Changing a minibinder against ribosomal protein bS6

The target is small ribosomal subunit protein bS6 from Bifidobacterium longum.

Target sequence: MMSAHKYELMFIADPELDERGLKKLTEQYLELVTKEGGSFDEPDYWGRRKLAYEIAGKTEGNYVVVKYTAEPATSDELDRVLNLNESVIRTKILRKG

Starting minibinder sequence: DEEEVTKKRFDEVLEVINATAAKLEKYAEDKKNGKKSEKVSKKDLEALDEALDSFNFSPVPREMLADMIRTIKKMFRILFGQ

Structure prediction before any mutation:
């Protein structure tokens, strides 16, 4: 049985997602964490900001930060599925402990 | 609180990054249209590194900024030689 660790996720989402769509997307991905027995802090929606450069025709993105606790395998799966989603422009996950 | 300080500092660094990106975009567009334009300098790139060095808060937002800076430096290399 693997131990849970603390992680921090930051991702930038498609600006065409409205507030409801962004929250739905975020919550759907965080179900991966809770499904496997992990937990997450309330997502911190930083809001819309410019991208440093145009990506896939986008000049802005919606920035979200989430702190969560999960087993490494769950965190790896979250990273994998976020990187595959066309509505997610960039993703960074780092383990904090 | 500490989270609001982190967001403020993130936005300050992002502003420096965006200013440099805007200069690169303008240079590339002006060159494409045959117009004279101000070049982006190595001083501009040094300002990016200095701005990132001032951000010593949460590791994930810092790494996001670092990625953006690496991409800007790549764009600079493509436009200015090399």
């Amino acid at each position: 049985m693997m131990s849970a660790h603390k992680y921090e996720l930051m991702f930038i989402a498609d600006p065409e997602l409205d507030e409801r769509g962004l929250k739905k997307l975020t919550e759907q991905y965080l179900e991966l964490v809770t499904k496997e027995g992990g937990s997450f802090d309330e997502p911190d929606y930083w809001g819309r900001r410019k991208l440093a450069y145009e990506i896939a025709g986008k000049t802005e993105g919606n920035y979200v930060v989430v702190k969560y606790t999960a087993e490494p395998a769950t965190s790896d799966e979250l990273d994998r599925v976020l990187n595959l989603n066309e509505s997610v422009i960039r993703t960074k996950i780092l383990r904090k402990g | 609180d500490e989270e609001e300080v982190t967001k403020k500092r993130f936005d300050e660094v992002l502003e420096v990054i965006n200013a440099t990106a805007a200069k690169l975009e303008k240079y590339a567009e002006d060159k494409k249209n045959g117009k004279k334009s101000e070049k982006v300098s190595k001083k501009d790139l040094e300002a990016l590194d200095e701005a990132l060095d001032s951000f010593n808060f949460s590791p994930v937002p810092r790494e996001m900024l670092a990625d953006m800076i690496r991409t800007i430096k790549k764009m600079f290399r493509i436009l200015f030689g090399q």

All structures and binding effects here are computed predictions that experiments would have to confirm.

Problem: In the binder's first helix, Phe10 rests against the target's Met10, Trp46 and Tyr63, while Asp11 forms a salt bridge with target Arg49. Is binding preserved in the F10E+D11N variant?

Solution: No, predicted binding is greatly reduced, and the starting design stays. The variant has no reliable docked position. Putting a charge on a hydrophobic patch and removing an ion pair could both hurt.

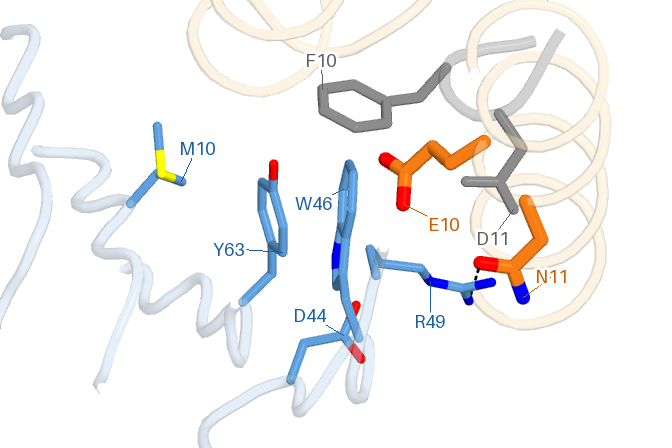
F10E+D11N, with old side chains in gray, new ones in orange, and target residues including Met10, Trp46, Arg49 and Tyr63 in blue. Here and below, any dashes link polar atoms that lie close in one sampled model; the discussion ignores those that don't recur across predictions.

Problem: Binder Lys7 pairs with the target's Asp44 and lies against Trp46. Does K7R weaken or strengthen binding?

Solution: Neither; predicted binding is steady, and the change is not kept. Arginine maintains both interactions, probably because it too offers a positive charge on a long stem.

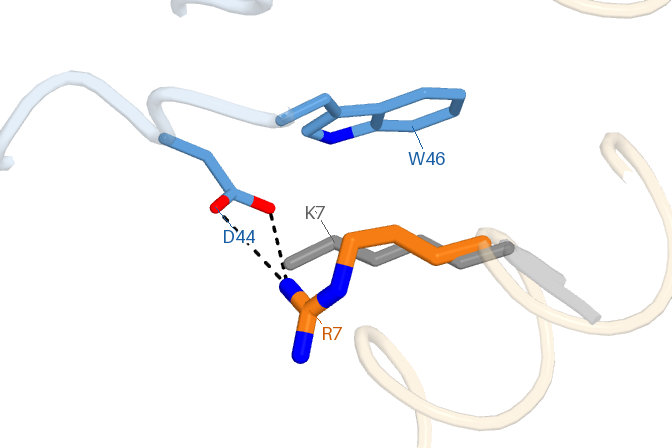
K7R beside target Asp44 and Trp46.

Problem: Val60, early in the binder's third helix, touches target Glu8, Met10, Lys92 and Leu94. What does V60A do to binding?

Solution: It strengthens predicted binding, and this variant becomes the working design. Ala60 touches target Glu8, Leu9 and Met10, and its backbone hydrogen-bonds to Glu8. Binder Pro59 now reaches target Leu94. The smaller side chain may let the helix settle closer to the target's strands.

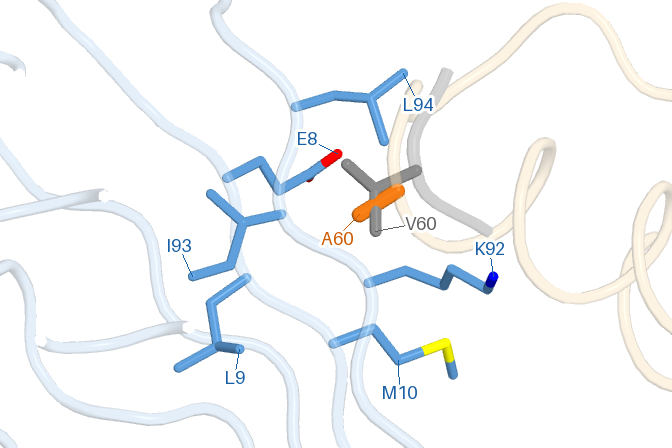
V60A among target Glu8, Leu9, Met10, Lys92 and Leu94.

Problem: Binder Glu3 sits near the similarly charged target Asp44, and binder Thr71 touches and hydrogen-bonds to target Tyr53. Is binding preserved in the E3I+T71Y variant?

Solution: Yes, it is predicted to be essentially preserved, and neither change is kept. Ile3 only grazes Asp44, while Tyr71 leans on Tyr53 without the hydrogen bond. Relief from repulsion may offset the lost bond, or both may matter little.

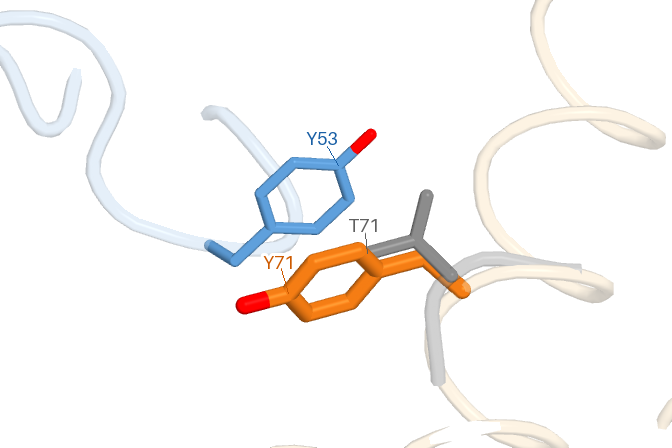
T71Y beside target Tyr53.

Problem: Binder Ala60 sits against target Glu8, Leu9 and Met10, and binder Asp67 forms salt bridges with target Arg90 and Lys92. Does A60I+D67E weaken or strengthen binding?

Solution: It weakens predicted binding and is dropped. Glu67 retains both bridges. Ile60 reaches target Lys92, Ile93 and Leu94 but loses the backbone hydrogen bond to Glu8. Bulk at position 60 is the likelier cause, though the glutamate may contribute.

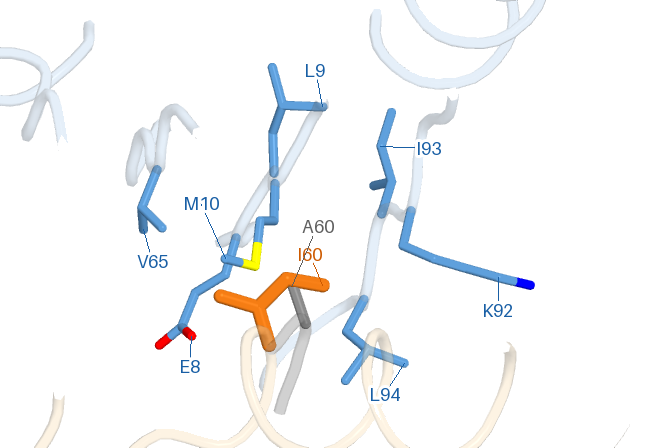
A60I among target Glu8, Met10, Lys92, Ile93 and Leu94.

Problem: Binder Ala60 has its backbone bond to target Glu8, while Met68, further along that helix, touches target Ala52, Tyr53 and Tyr63. What does A60V+M68L do to binding?

Solution: It weakens binding in the prediction, so the working design stands. Val60 lacks the backbone bond, and Leu68 touches only Tyr53. Restoring valine undoes an earlier gain, so the leucine's share is unclear.

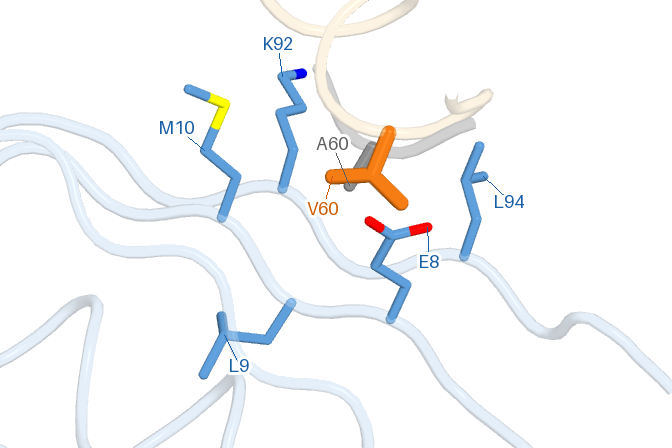
A60V near target Glu8, Leu9, Met10, Lys92 and Leu94.

Problem: With Ala60 in place, binder Lys7 still meets target Asp44 and Trp46. Is binding preserved in the K7R variant now?

Solution: Yes, modelled binding is essentially preserved, and lysine stays. Arg7 makes the same salt bridge and ring contact, again suggesting that either positive residue serves.

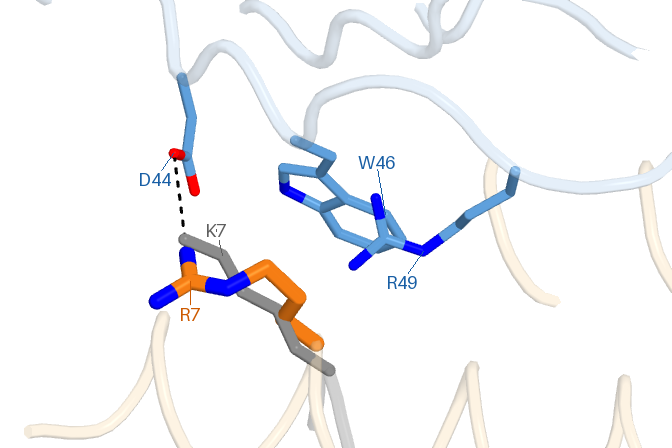
K7R with target Asp44, Trp46 and Arg49.

Problem: Leu14, in the binder's first helix, lies against target Arg49. Does L14V weaken or strengthen binding?

Solution: It strengthens predicted binding, and Val14 joins the working design. Valine touches target Ala52 instead, and binder Asn18 also comes against that residue, although binder Met68 loses target Tyr63. The helix may now fit better along the Ala52 loop.

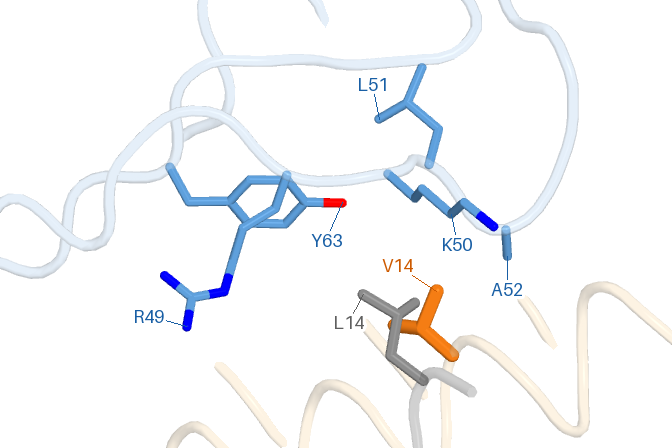
L14V near target Arg49, Leu51 and Ala52.

Problem: Binder Val14 and Asn18 both touch target Ala52, and Asn18 hydrogen-bonds to its backbone. What does V14M+N18T do to binding?

Solution: Nothing notable; computed binding holds steady, and the pair is not adopted. Met14 still meets Ala52, while Thr18 only brushes target Leu51 and Ala52. The hydrogen bond seems dispensable, at least with methionine at position 14.

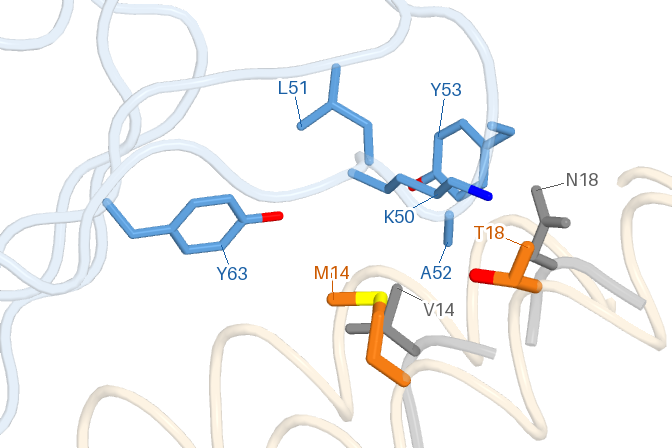
V14M+N18T along target Leu51, Ala52 and Tyr53.

Problem: Binder Phe10 covers target Met10, Trp46 and Tyr63, and binder Met68 touches target Ala52 and Tyr53. Is binding preserved in the F10Y+M68I variant?

Solution: No, predicted binding falls sharply, and both changes are discarded. Tyr10 keeps the same neighbors, while Ile68 trades Tyr53 for target Arg90. Binder Asn18 also switches backbone partners on the target loop. Either a hydroxyl on the hydrophobic patch or branching at position 68 could be responsible.

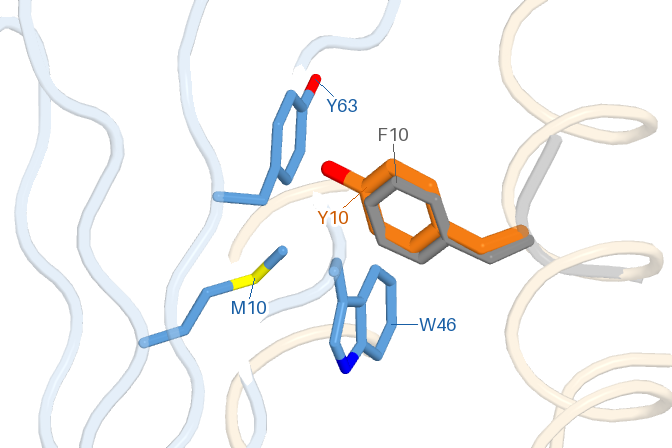
F10Y against target Met10, Trp46 and Tyr63.

Problem: Pro59, at the start of the binder's third helix, rests on target Leu94. Does P59T weaken or strengthen binding?

Solution: It greatly weakens predicted binding, so proline stays. Thr59 finds no lasting partner, and the distant binder residues Val14 and Asn18 lose their contact and hydrogen bond, respectively, with target Ala52. Proline's rigid ring may help position the whole binder.

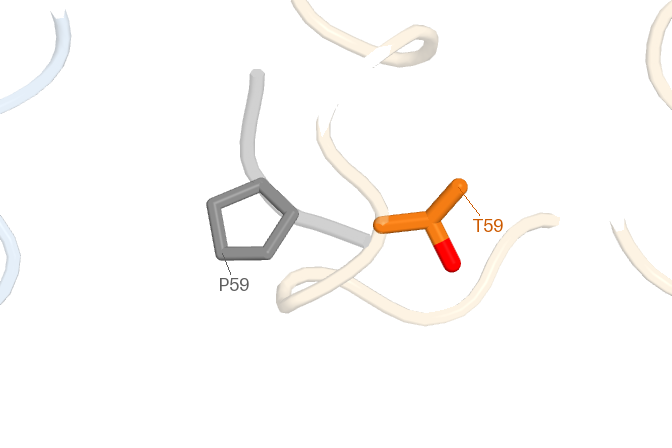
P59T, with the old binder overlaid on the new pose and no target residue near enough to draw.

Problem: Binder Val14 touches target Ala52, and binder Met68 touches both Ala52 and Tyr53. What does V14Y+M68L do to binding?

Solution: It weakens modelled binding and is set aside. Tyr14 spreads over target Arg49, Lys50, Leu51 and Tyr63, hydrogen-bonding to the last, while Leu68 keeps only Tyr53. Both positions lose Ala52, which may outweigh the new contacts, but neither change is tested alone.

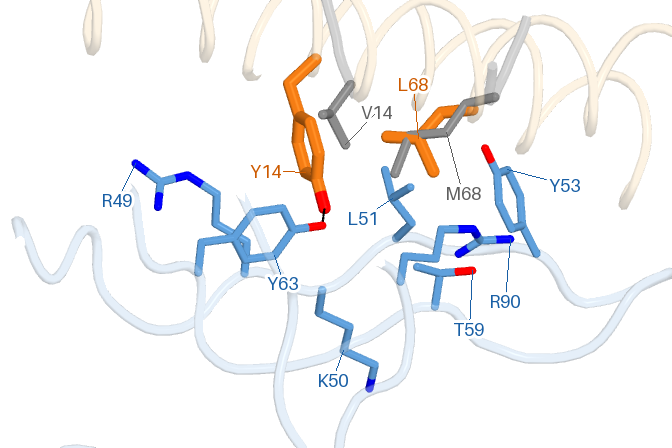
V14Y+M68L among target Arg49, Lys50, Leu51, Tyr53 and Tyr63.

Problem: Binder Lys7 meets target Asp44 and Trp46, and binder Pro61 lies on target Met10 and Trp46. Is binding preserved in the K7R+P61I variant?

Solution: It is predicted to be preserved and improved, and both changes enter the working design. Arg7 keeps its partners and also approaches the positively charged target Arg49. Ile61 keeps Met10 and Trp46 and adds target Val65. Since K7R alone makes little difference in earlier designs, fuller hydrophobic packing by Ile61 is the likelier explanation, though it is not tested separately.

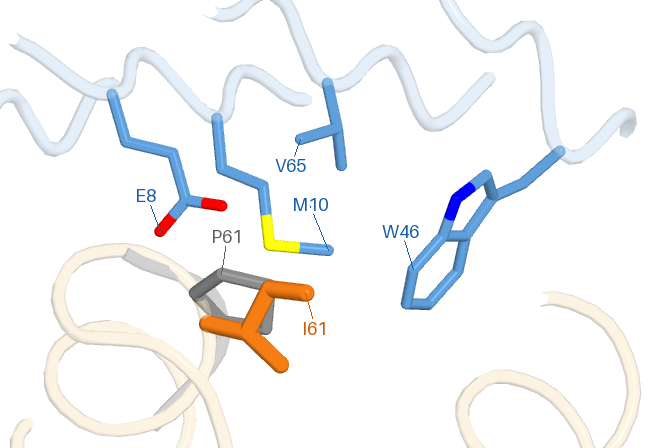
P61I near target Met10, Trp46 and Val65.

Problem: Binder Met68 still rests against target Ala52 and Tyr53. Does M68T weaken or strengthen binding?

Solution: It weakens predicted binding, and methionine stays. Thr68 touches both residues and adds a hydrogen bond to target Arg90, but binder Thr71 loses its bond to Tyr53. A short, polar side chain probably fills this space less well than flexible methionine.

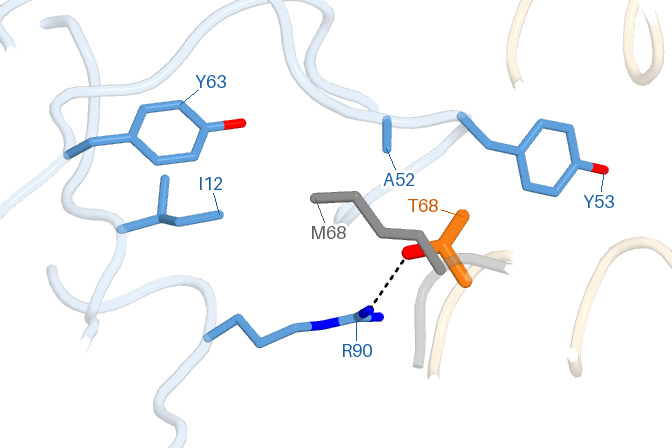
M68T among target Ala52, Tyr53 and Arg90.

Problem: Binder Val14 touches target Ala52, while binder Ile61 contacts target Met10, Trp46 and Val65. What does V14A+I61L do to binding?

Solution: It greatly weakens computed binding, so the working design is unchanged. Leu61 keeps the same partners, but Ala14 has no stable contact, and binder Glu15 loses its salt bridge to target Lys50. Alanine may be too short to reach the loop, although leucine's different shape could also matter.

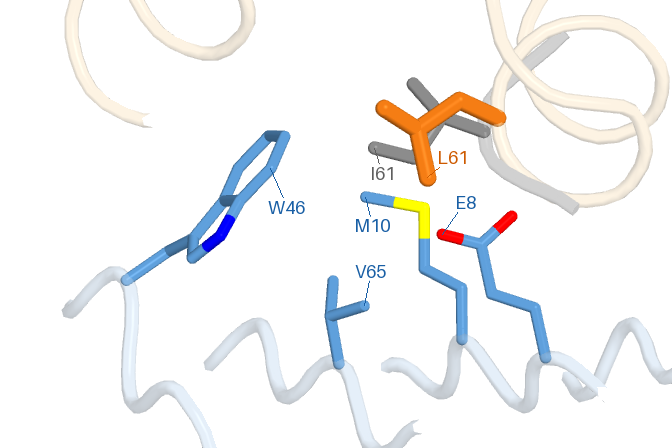
I61L beside target Met10, Trp46 and Val65.

Problem: Met64, in the binder's third helix, nestles among target Met10, Ile12, Arg90 and Lys92. Is binding preserved in the M64W variant?

Solution: No, predicted binding is much reduced, and the change is dropped. Trp64 adds target Phe11, Tyr63 and Thr91, but binder Pro59, Ile61 and Asp67 lose their packing against target Leu94, Val65 and Lys92, respectively. The large ring probably props the helix away from the surface.

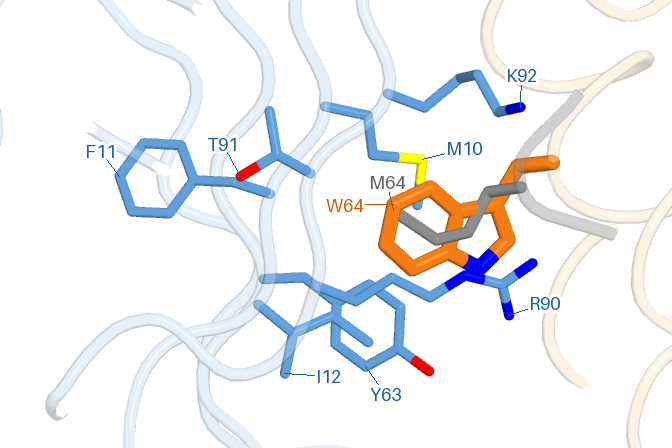
M64W among target Met10, Phe11, Ile12, Tyr63, Arg90 and Lys92.

Problem: Binder Ile61 lies against target Met10, Trp46 and Val65. Does I61M weaken or strengthen binding?

Solution: Neither; binding is expected to hold steady, and isoleucine stays. Met61 reaches the same residues, suggesting that this patch accepts more than one hydrophobic shape.

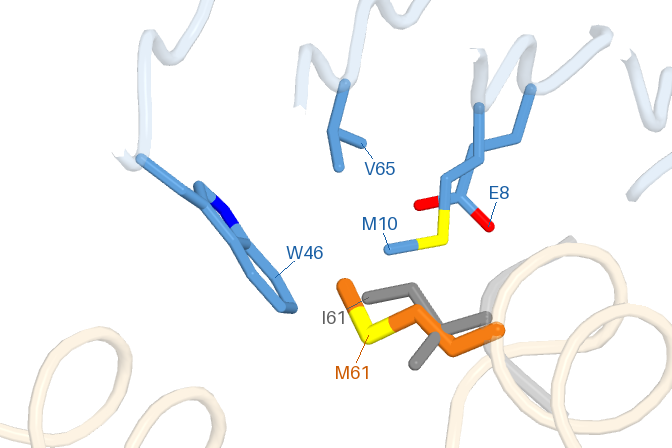
I61M with target Met10, Trp46 and Val65.

The best design overall carries K7R+L14V+V60A+P61I. It has a confidently modelled interface and is predicted to bind far better than the starting design.

Final sequence: DEEEVTRKRFDEVVEVINATAAKLEKYAEDKKNGKKSEKVSKKDLEALDEALDSFNFSPAIREMLADMIRTIKKMFRILFGQ

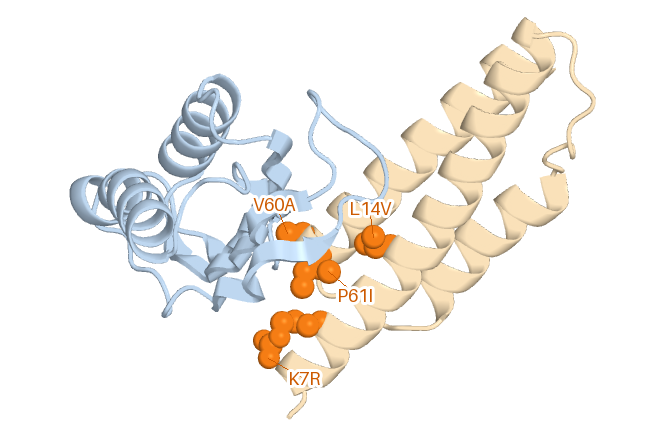
The final complex, with the target in pale blue, the binder in pale orange, and side chains that differ from the start as orange spheres.

What, then, does this target want from a binder? The predictions favor hydrophobic cover for its strands around Met10 and Trp46, supplied by phenylalanine at binder position 10, isoleucine or methionine at 61, and methionine at 64. They also favor proline at 59 against target Leu94 and a small alanine at 60, whose backbone can bond to target Glu8.

At the target's Ala52 and Tyr53 loop, the predictions favor methionine at binder position 68 and a nonpolar residue at 14 that reaches Ala52, with valine the best supported. Around these contacts, the best design matches charges: binder Arg7 meets target Asp44, where lysine also serves, and binder Asp11, Glu15 and Asp67 face the target's Arg49, Lys50, and Arg90 with Lys92, respectively.

The predictions argue against extra bulk at binder position 60, tryptophan at 64, and threonine at 59 or 68. Polar replacements at 10, and alanine or tyrosine at 14, also look risky, though each is seen only alongside another change. Above all, they favor side chains that let the helices sit snugly, since a residue can gain contacts while the design loses predicted affinity.